# Minibinder mutations against a Brevundimonas host attachment protein

The target is a host attachment protein from Brevundimonas.

Target sequence: MVDIRTLLFVISDGGRARLVRRVPDGGGFVTVEEMDNGETLRALKAERAANPATRVFDSVGSGRHGTGKDDSDRLAKEAFVVEVADRAVALVRQDNLAAVYVAAPPGLMAPLRDRLAASVSVSGSLGKDLTKVPDLELGAWLEDARYASGSGD

Starting binder: SNRPLTEEDRQRLESERQQIVNALAQGVPVDPRLKIRVFTLIRRFKRSPDPEVGREGDRAAEELREAYDRALQ

This is the structural model for those sequences.
Amino acid sequence: MVDIRTLLFVISDGGRARLVRRVPDGGGFVTVEEMDNGETLRALKAERAANPATRVFDSVGSGRHGTGKDDSDRLAKEAFVVEVADRAVALVRQDNLAAVYVAAPPGLMAPLRDRLAASVSVSGSLGKDLTKVPDLELGAWLEDARYASGSGD
Amino acid sequence: SNRPLTEEDRQRLESERQQIVNALAQGVPVDPRLKIRVFTLIRRFKRSPDPEVGREGDRAAEELREAYDRALQ
Repeated sequence: MVDIRTLLFVISDGGRARLVRRVPDGGGFVTVEEMDNGETLRALKAERAANPATRVFDSVGSGRHGTGKDDSDRLAKEAFVVEVADRAVALVRQDNLAAVYVAAPPGLMAPLRDRLAASVSVSGSLGKDLTKVPDLELGAWLEDARYASGSGD
Repeated sequence: SNRPLTEEDRQRLESERQQIVNALAQGVPVDPRLKIRVFTLIRRFKRSPDPEVGREGDRAAEELREAYDRALQ
């Protein structure tokens, strides 16, 4: 079994993230750092509403679907989870942690996990958006992380 | 990622923030990659343990908020 207290839990979607630790002896899980992509996403949305010409830039990549706001939002969300990964790596090193455990929606898992795995051990992952789950309820999802090496999905 | 922010980073924040402000004032579309870079850099400034750098991040965020508010009027 892995000592769950040596893990950093990286919980993220495209709009917010939480870095979470398991505290000793019945303390449960605690969020030690939060990150928020809201200003970026709000700026993209506000500009689309105010200036229809913005769609030309927001259609980076393929114009086949004609939904330029989706392309720029996707770009911003992918950049955000890379930022989250970089911050998590820094915290793992600062606190001498053993590994990370990742919880994210399936569509953001790859950019997040790949960035993390380049620098730190990834003990496991869960394809769920837990960003809105309060600290007191995280145990229902995360307590099994102590079996992460060898856990099936 | 935890490397200290440099004078070059400050200059880049100022230059790129000004590019967004100018584009908004002219009604010209803002490159989404530029937006993403600037807000990402602002978050790095706000997270700095140096209070002066943190205040620079807060000022940059406020100036962008004001520029977007003006563009919507």

All structures and binding outcomes here come from computation, not measurement.

## Helix 2 and the N-terminal loop

Trial 1 makes F39Y/K46Y in the starting binder, and the prediction is much weaker binding. Originally, binder Phe39 rests against target Glu39, Thr40 and Ala43, while binder Lys46 forms a salt bridge with that glutamate. The variant has no reliable pose. Tyrosine cannot supply lysine's positive charge, which may matter, but this pair alone doesn't separate the mutations.

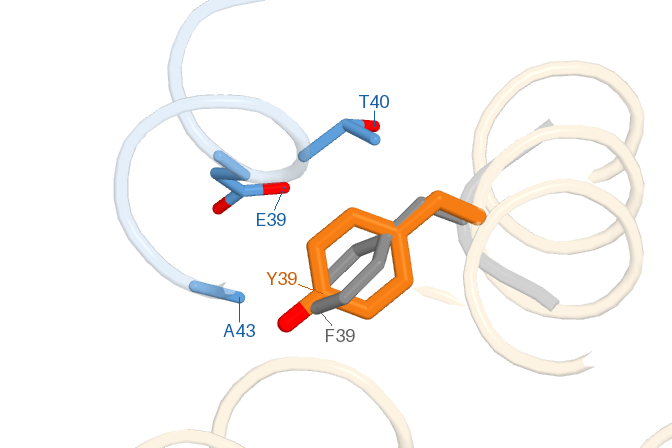
F39Y near target Glu39, Thr40 and Ala43, overlaid on the earlier pose, with the old side chain gray, the new one orange and target residues blue. Throughout, dashed lines are the polar contacts of just the one model drawn; the text counts only contacts that most of the models share.

In trial 2, what K35N/I36S does to predicted binding is weaken it sharply. Binder Lys35 touches target Leu44 and pairs with Glu47, and binder Ile36 covers target Leu75 and Ala76. The variant cannot be placed confidently. Short polar side chains probably cover these hydrophobic surfaces poorly.

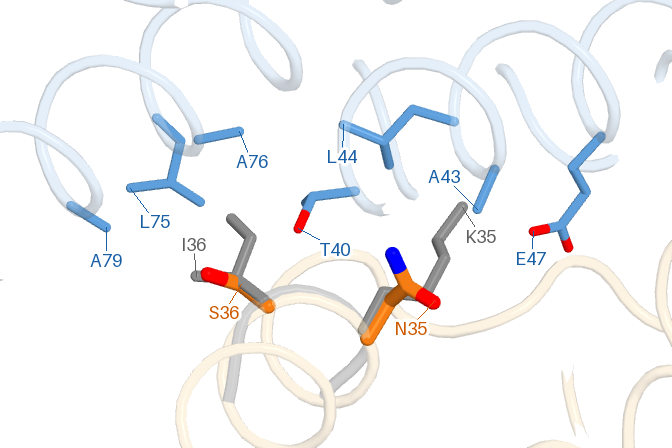
K35N/I36S overlaid on the earlier pose, near target Leu44, Glu47, Leu75 and Ala76.

With the starting binder as the baseline, trial 3's N2D/F39Y greatly raises predicted affinity. In the N-terminal loop, Asn2 lies against target Ala90, whereas Asp2 makes a salt bridge with target Arg87. Binder Tyr39 keeps phenylalanine's partners. The charge pair is a plausible contributor, though neither mutation is isolated. Tyrosine's tolerance here also points to K46Y as the problem in trial 1. This variant becomes the current lead.

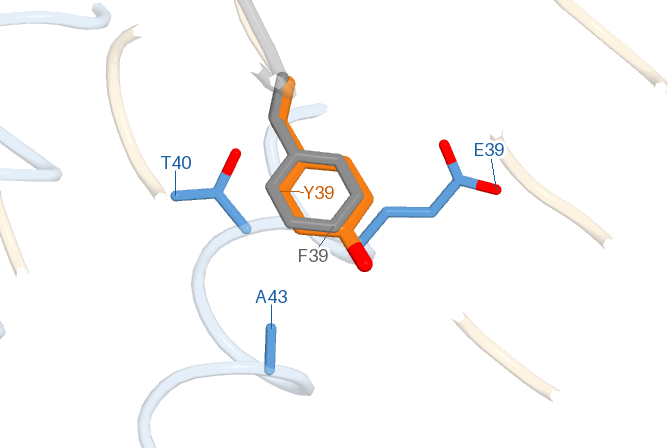
F39Y beside target Glu39, Thr40 and Ala43.

## Around the target's Glu47 helix

Swapped into the current lead in trial 4, K35I/Y68F gives a large predicted boost to binding. Binder Ile35 gives up lysine's salt bridge but lies against target Leu44 and Glu47. On helix 3, Phe68 keeps tyrosine's contacts with target Ala43 and Ala46 and adds Glu47. I infer that nonpolar packing suits this stretch, including the carbon portion of the glutamate. Both mutations carry forward into the new lead.

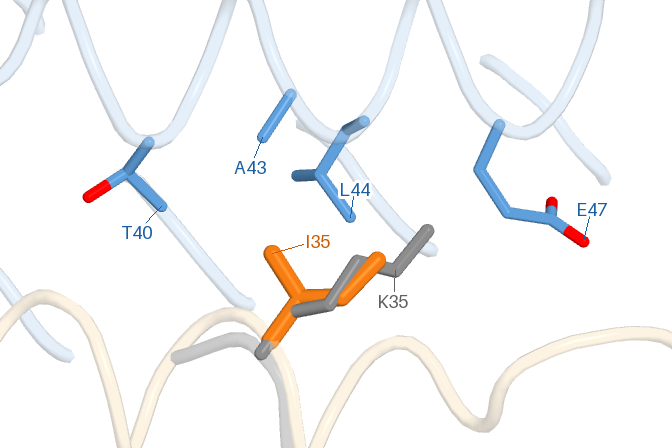
K35I among target Thr40, Ala43, Leu44 and Glu47.

The binder bearing R17S/V28Q, trial 5, is predicted to engage the target about as tightly as the current lead. Binder position 17, on helix 1, has no consistent target contact with either residue. Loop position 28 only grazes target Asn51, before and after. Both look peripheral, and neither mutation is kept.

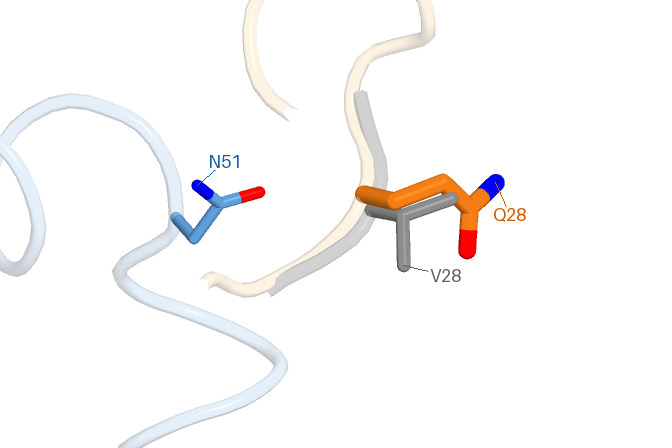
V28Q next to target Asn51.

For trial 6, my guess from the modelling is that P32S/F68L leaves binding about unchanged. Binder Pro32 sits against target Ser72, while serine only brushes that residue, Leu44 and Thr67. Binder Leu68 retains all of phenylalanine's partners, suggesting that an aromatic ring is optional there. The lead stays.

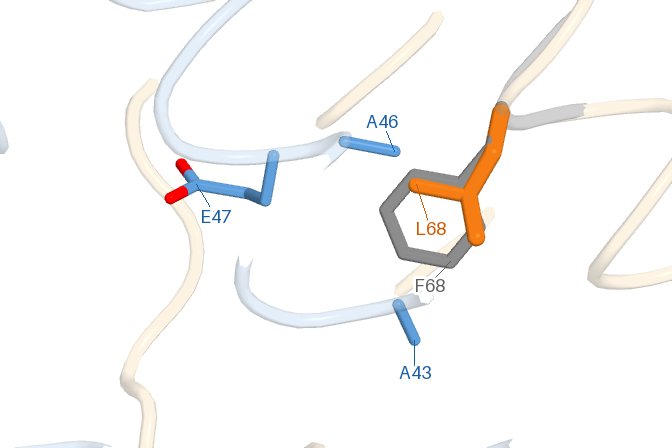
F68L against target Ala43, Ala46 and Glu47.

What I35T/L72V does to predicted binding in trial 7 is leave it roughly as is. Binder Thr35, branched like isoleucine, keeps target Leu44 and Glu47 and adds a hydrogen bond to the latter, while binder Val30 loses its backbone bond to that glutamate. Binder Val72 still reaches target Ala46, Ala49 and Ala50. The exchanges may cancel, and neither mutation is adopted.

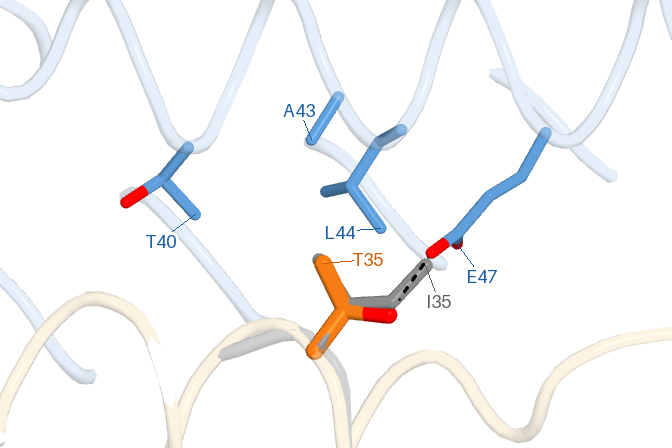
I35T near target Leu44 and Glu47.

## The N-terminal loop and the helix 2–helix 3 face

Against the current lead, trial 8's S1T/D2Y keeps predicted affinity near baseline. Binder Ser1's backbone hydrogen bond to target Asp86 disappears. So does Asp2's salt bridge to target Arg87, with tyrosine only skimming Ala90. These loop contacts appear dispensable in this background, and the lead is unchanged.

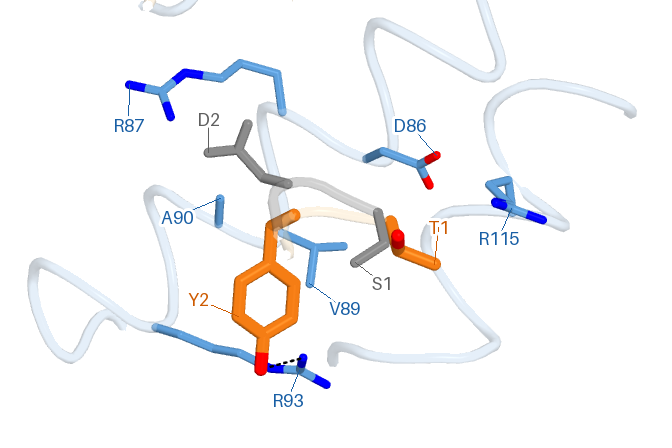
S1T/D2Y near target Asp86, Arg87 and Ala90.

Swapped in for trial 9, Y39E/F68W severely impairs predicted binding, and no dependable pose emerges. In the lead, both binder rings touch target Ala43. Glutamate at binder position 39 would face the target's own Glu39 and could repel it, while tryptophan might crowd the helix surface. Either could be responsible.

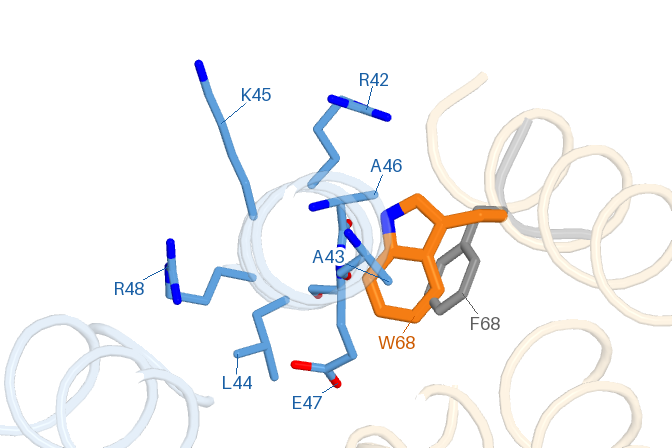
F68W overlaid on the earlier pose, near target Ala43, Ala46 and Glu47.

The trial 10 binder, bearing D2W/R33V, is expected to hold the target about as tightly as the current lead. Binder Trp2 keeps target Ala90 but loses Arg87, and Ser1's bond to target Asp86 goes too. Valine at binder position 33 gives up arginine's faint contact with target Leu75. Neither site seems to carry much load, and the lead stands.

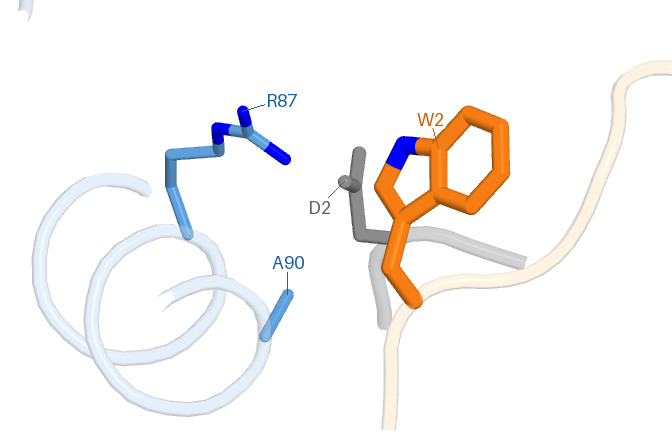
D2W beside target Arg87 and Ala90.

In trial 11, my guess from the modelling is that Y39D/A61E weakens binding drastically. Binder Tyr39 normally lies against target Glu39, and binder Ala61 just reaches the same residue. The variant has no trustworthy pose. Removing the ring and bringing two acids toward that glutamate probably trades packing for repulsion.

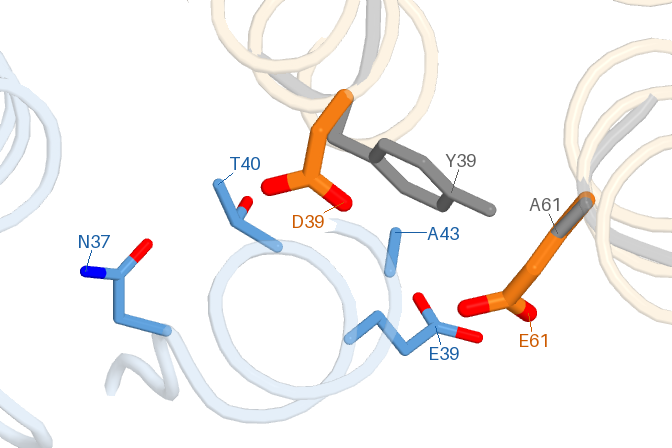
Y39D/A61E overlaid on the earlier pose, near target Asn37, Glu39, Thr40 and Ala43.

What I35K/L72I does to predicted binding in trial 12 is weaken it greatly. Binder Lys35 restores the salt bridge to target Glu47 and touches Ala43 and Leu44, but binder Phe68 loses Glu47. Binder Ile72 loses target Ala49 and only grazes Ala46 and Ala50. The salt bridge seems a poor substitute for close packing, though both mutations may share the blame.

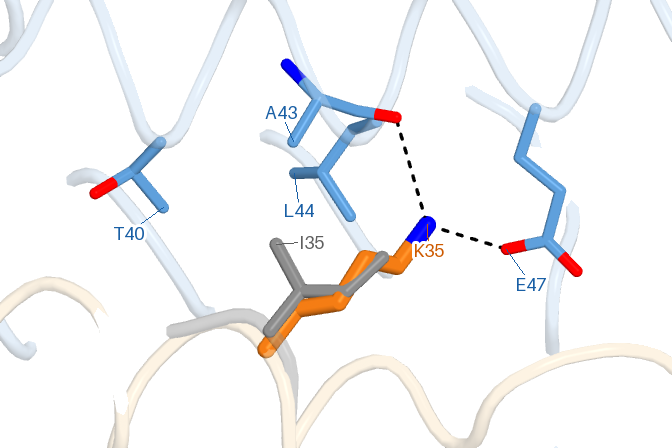
I35K among target Ala43, Leu44 and Glu47.

With the current lead as the baseline, trial 13's D2N/Y39F holds predicted affinity about level. The binder's loop loses its salt bridge to target Arg87 and its bond to Asp86, while binder Phe39 keeps tyrosine's partners. This undoes trial 3 at no clear cost, and the contacts don't explain why the pair helps only in the earlier background. The lead keeps Asp2 and Tyr39.

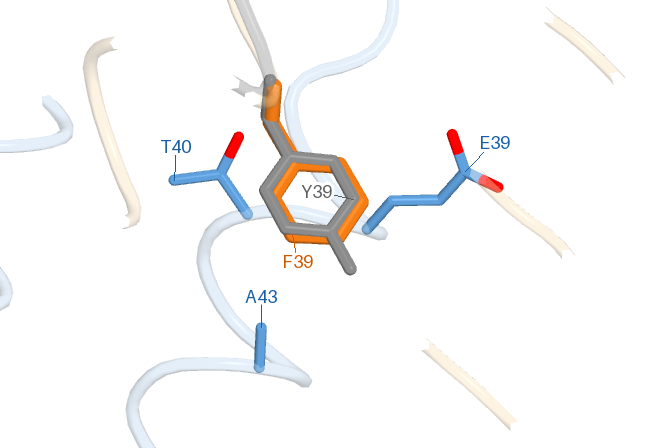
Y39F against target Glu39, Thr40 and Ala43.

Swapped into the lead in trial 14, Y39R/R43K heavily impairs predicted binding. Binder Arg39 retains target Thr40 but loses Glu39 and Ala43. Binder Lys43 preserves arginine's links to target Asn37 and Glu83 but drops the hydrogen bond to Thr40. Binder Lys46 also loses its salt bridge. A positive charge near target Glu39 apparently cannot make up for these combined losses.

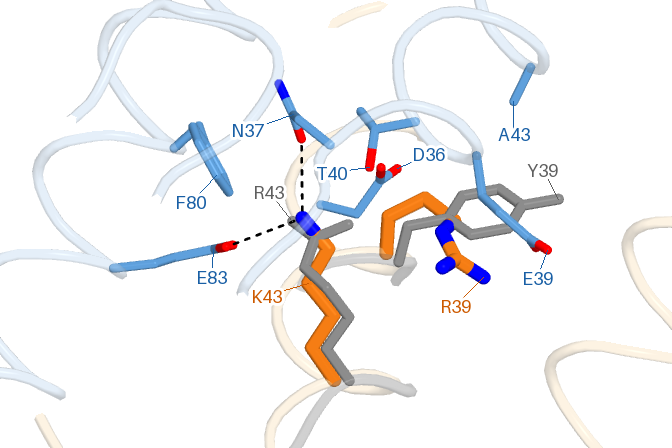
Y39R/R43K near target Asn37, Glu39, Thr40, Ala43 and Glu83.

The binder bearing A61G/F68Y, trial 15, is modelled to engage about as tightly as the current lead. Binder Gly61 loses alanine's marginal contact with target Glu39. Binder Tyr68 loses target Ala43 but hydrogen-bonds to Glu47, and binder Arg65 now meets the like-charged target Arg42. Tolerance of tyrosine hints that K35I matters more than Y68F in trial 4. The lead stays.

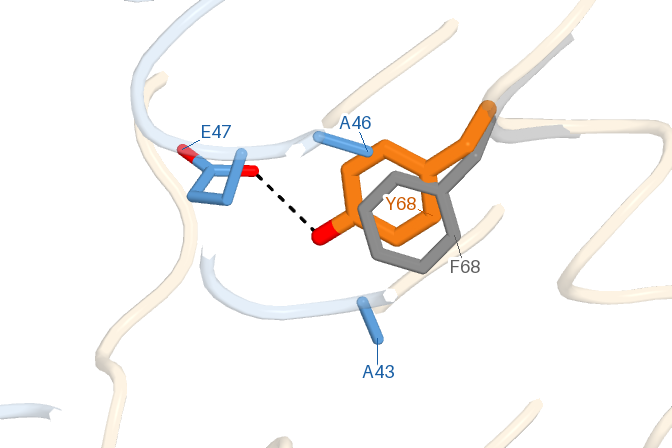
F68Y near target Ala43, Ala46 and Glu47.

For trial 16, my guess from the modelling is that D2N/T40P leaves binding much the same. Binder Asn2 exchanges the Arg87 salt bridge for a hydrogen bond to target Asp86's backbone, and Ser1's bond is lost. Binder Pro40 still touches target Glu83, although proline usually strains helices. Binder Ile35 gains target Ala43, and binder Arg43 bonds to target Asp36's backbone, perhaps compensating. Neither mutation is kept.

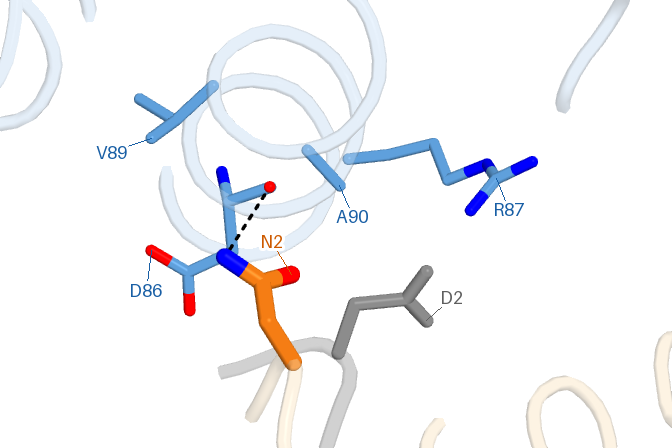
D2N beside target Asp86, Arg87 and Ala90.

What Y39D/A71E does to predicted binding in trial 17 is weaken it severely, leaving no credible pose. Binder Ala71 only skims target Ala50 in the lead, whereas Tyr39 covers target Glu39, Thr40 and Ala43. Every variant with an acid at binder position 39 fares this way, making that the likelier cause.

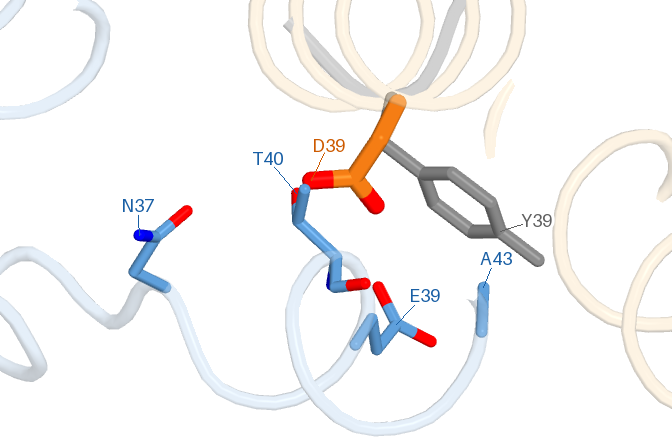
Y39D overlaid on the earlier pose, near target Glu39, Thr40 and Ala43.

## What this target wants from a binder

The best design is the trial 4 lead, N2D/K35I/F39Y/Y68F. It has a confidently modelled interface and is predicted to bind far better than the starting binder.

Final binder: SDRPLTEEDRQRLESERQQIVNALAQGVPVDPRLIIRVYTLIRRFKRSPDPEVGREGDRAAEELREAFDRALQ

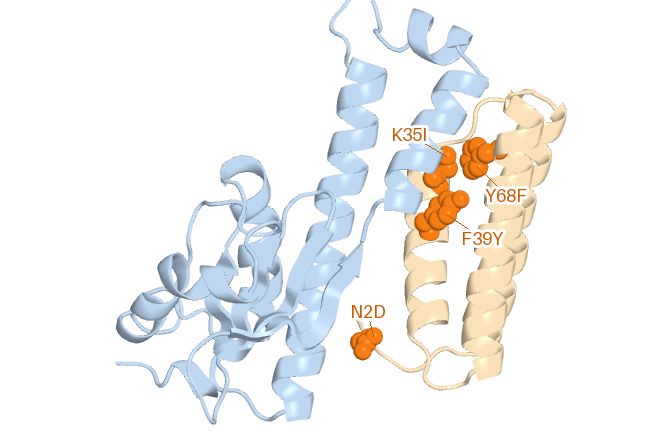
The final complex, with the target pale blue, the binder pale orange and side chains that differ from the start as orange spheres.

The predictions favor close packing from binder helices 2 and 3, though every trial pairs mutations, so individual preferences are inferences. Position 39 suits phenylalanine or tyrosine over target Glu39, Thr40 and Ala43. Position 35 suits isoleucine or threonine against target Leu44 and Glu47, with Ile36 covering target Leu75 and Ala76. Position 68 accepts phenylalanine, leucine or tyrosine, and position 72 accepts leucine or valine over the target's alanines.

They also favor keeping the binder's positive charges opposite target acids: Lys46 with Glu39, and Arg43 with Glu83. Binder Arg47 pairs with Glu83 too, but is untested. The N-terminus and binder positions 17, 28 and 33 look permissive in the final background.

Above all, the predictions argue against a charge at binder position 39. The other substitutions to avoid, each seen only with a partner mutation, are lysine at 35 or 43, asparagine at 35, serine at 36, tyrosine at 46, tryptophan at 68 and isoleucine at 72.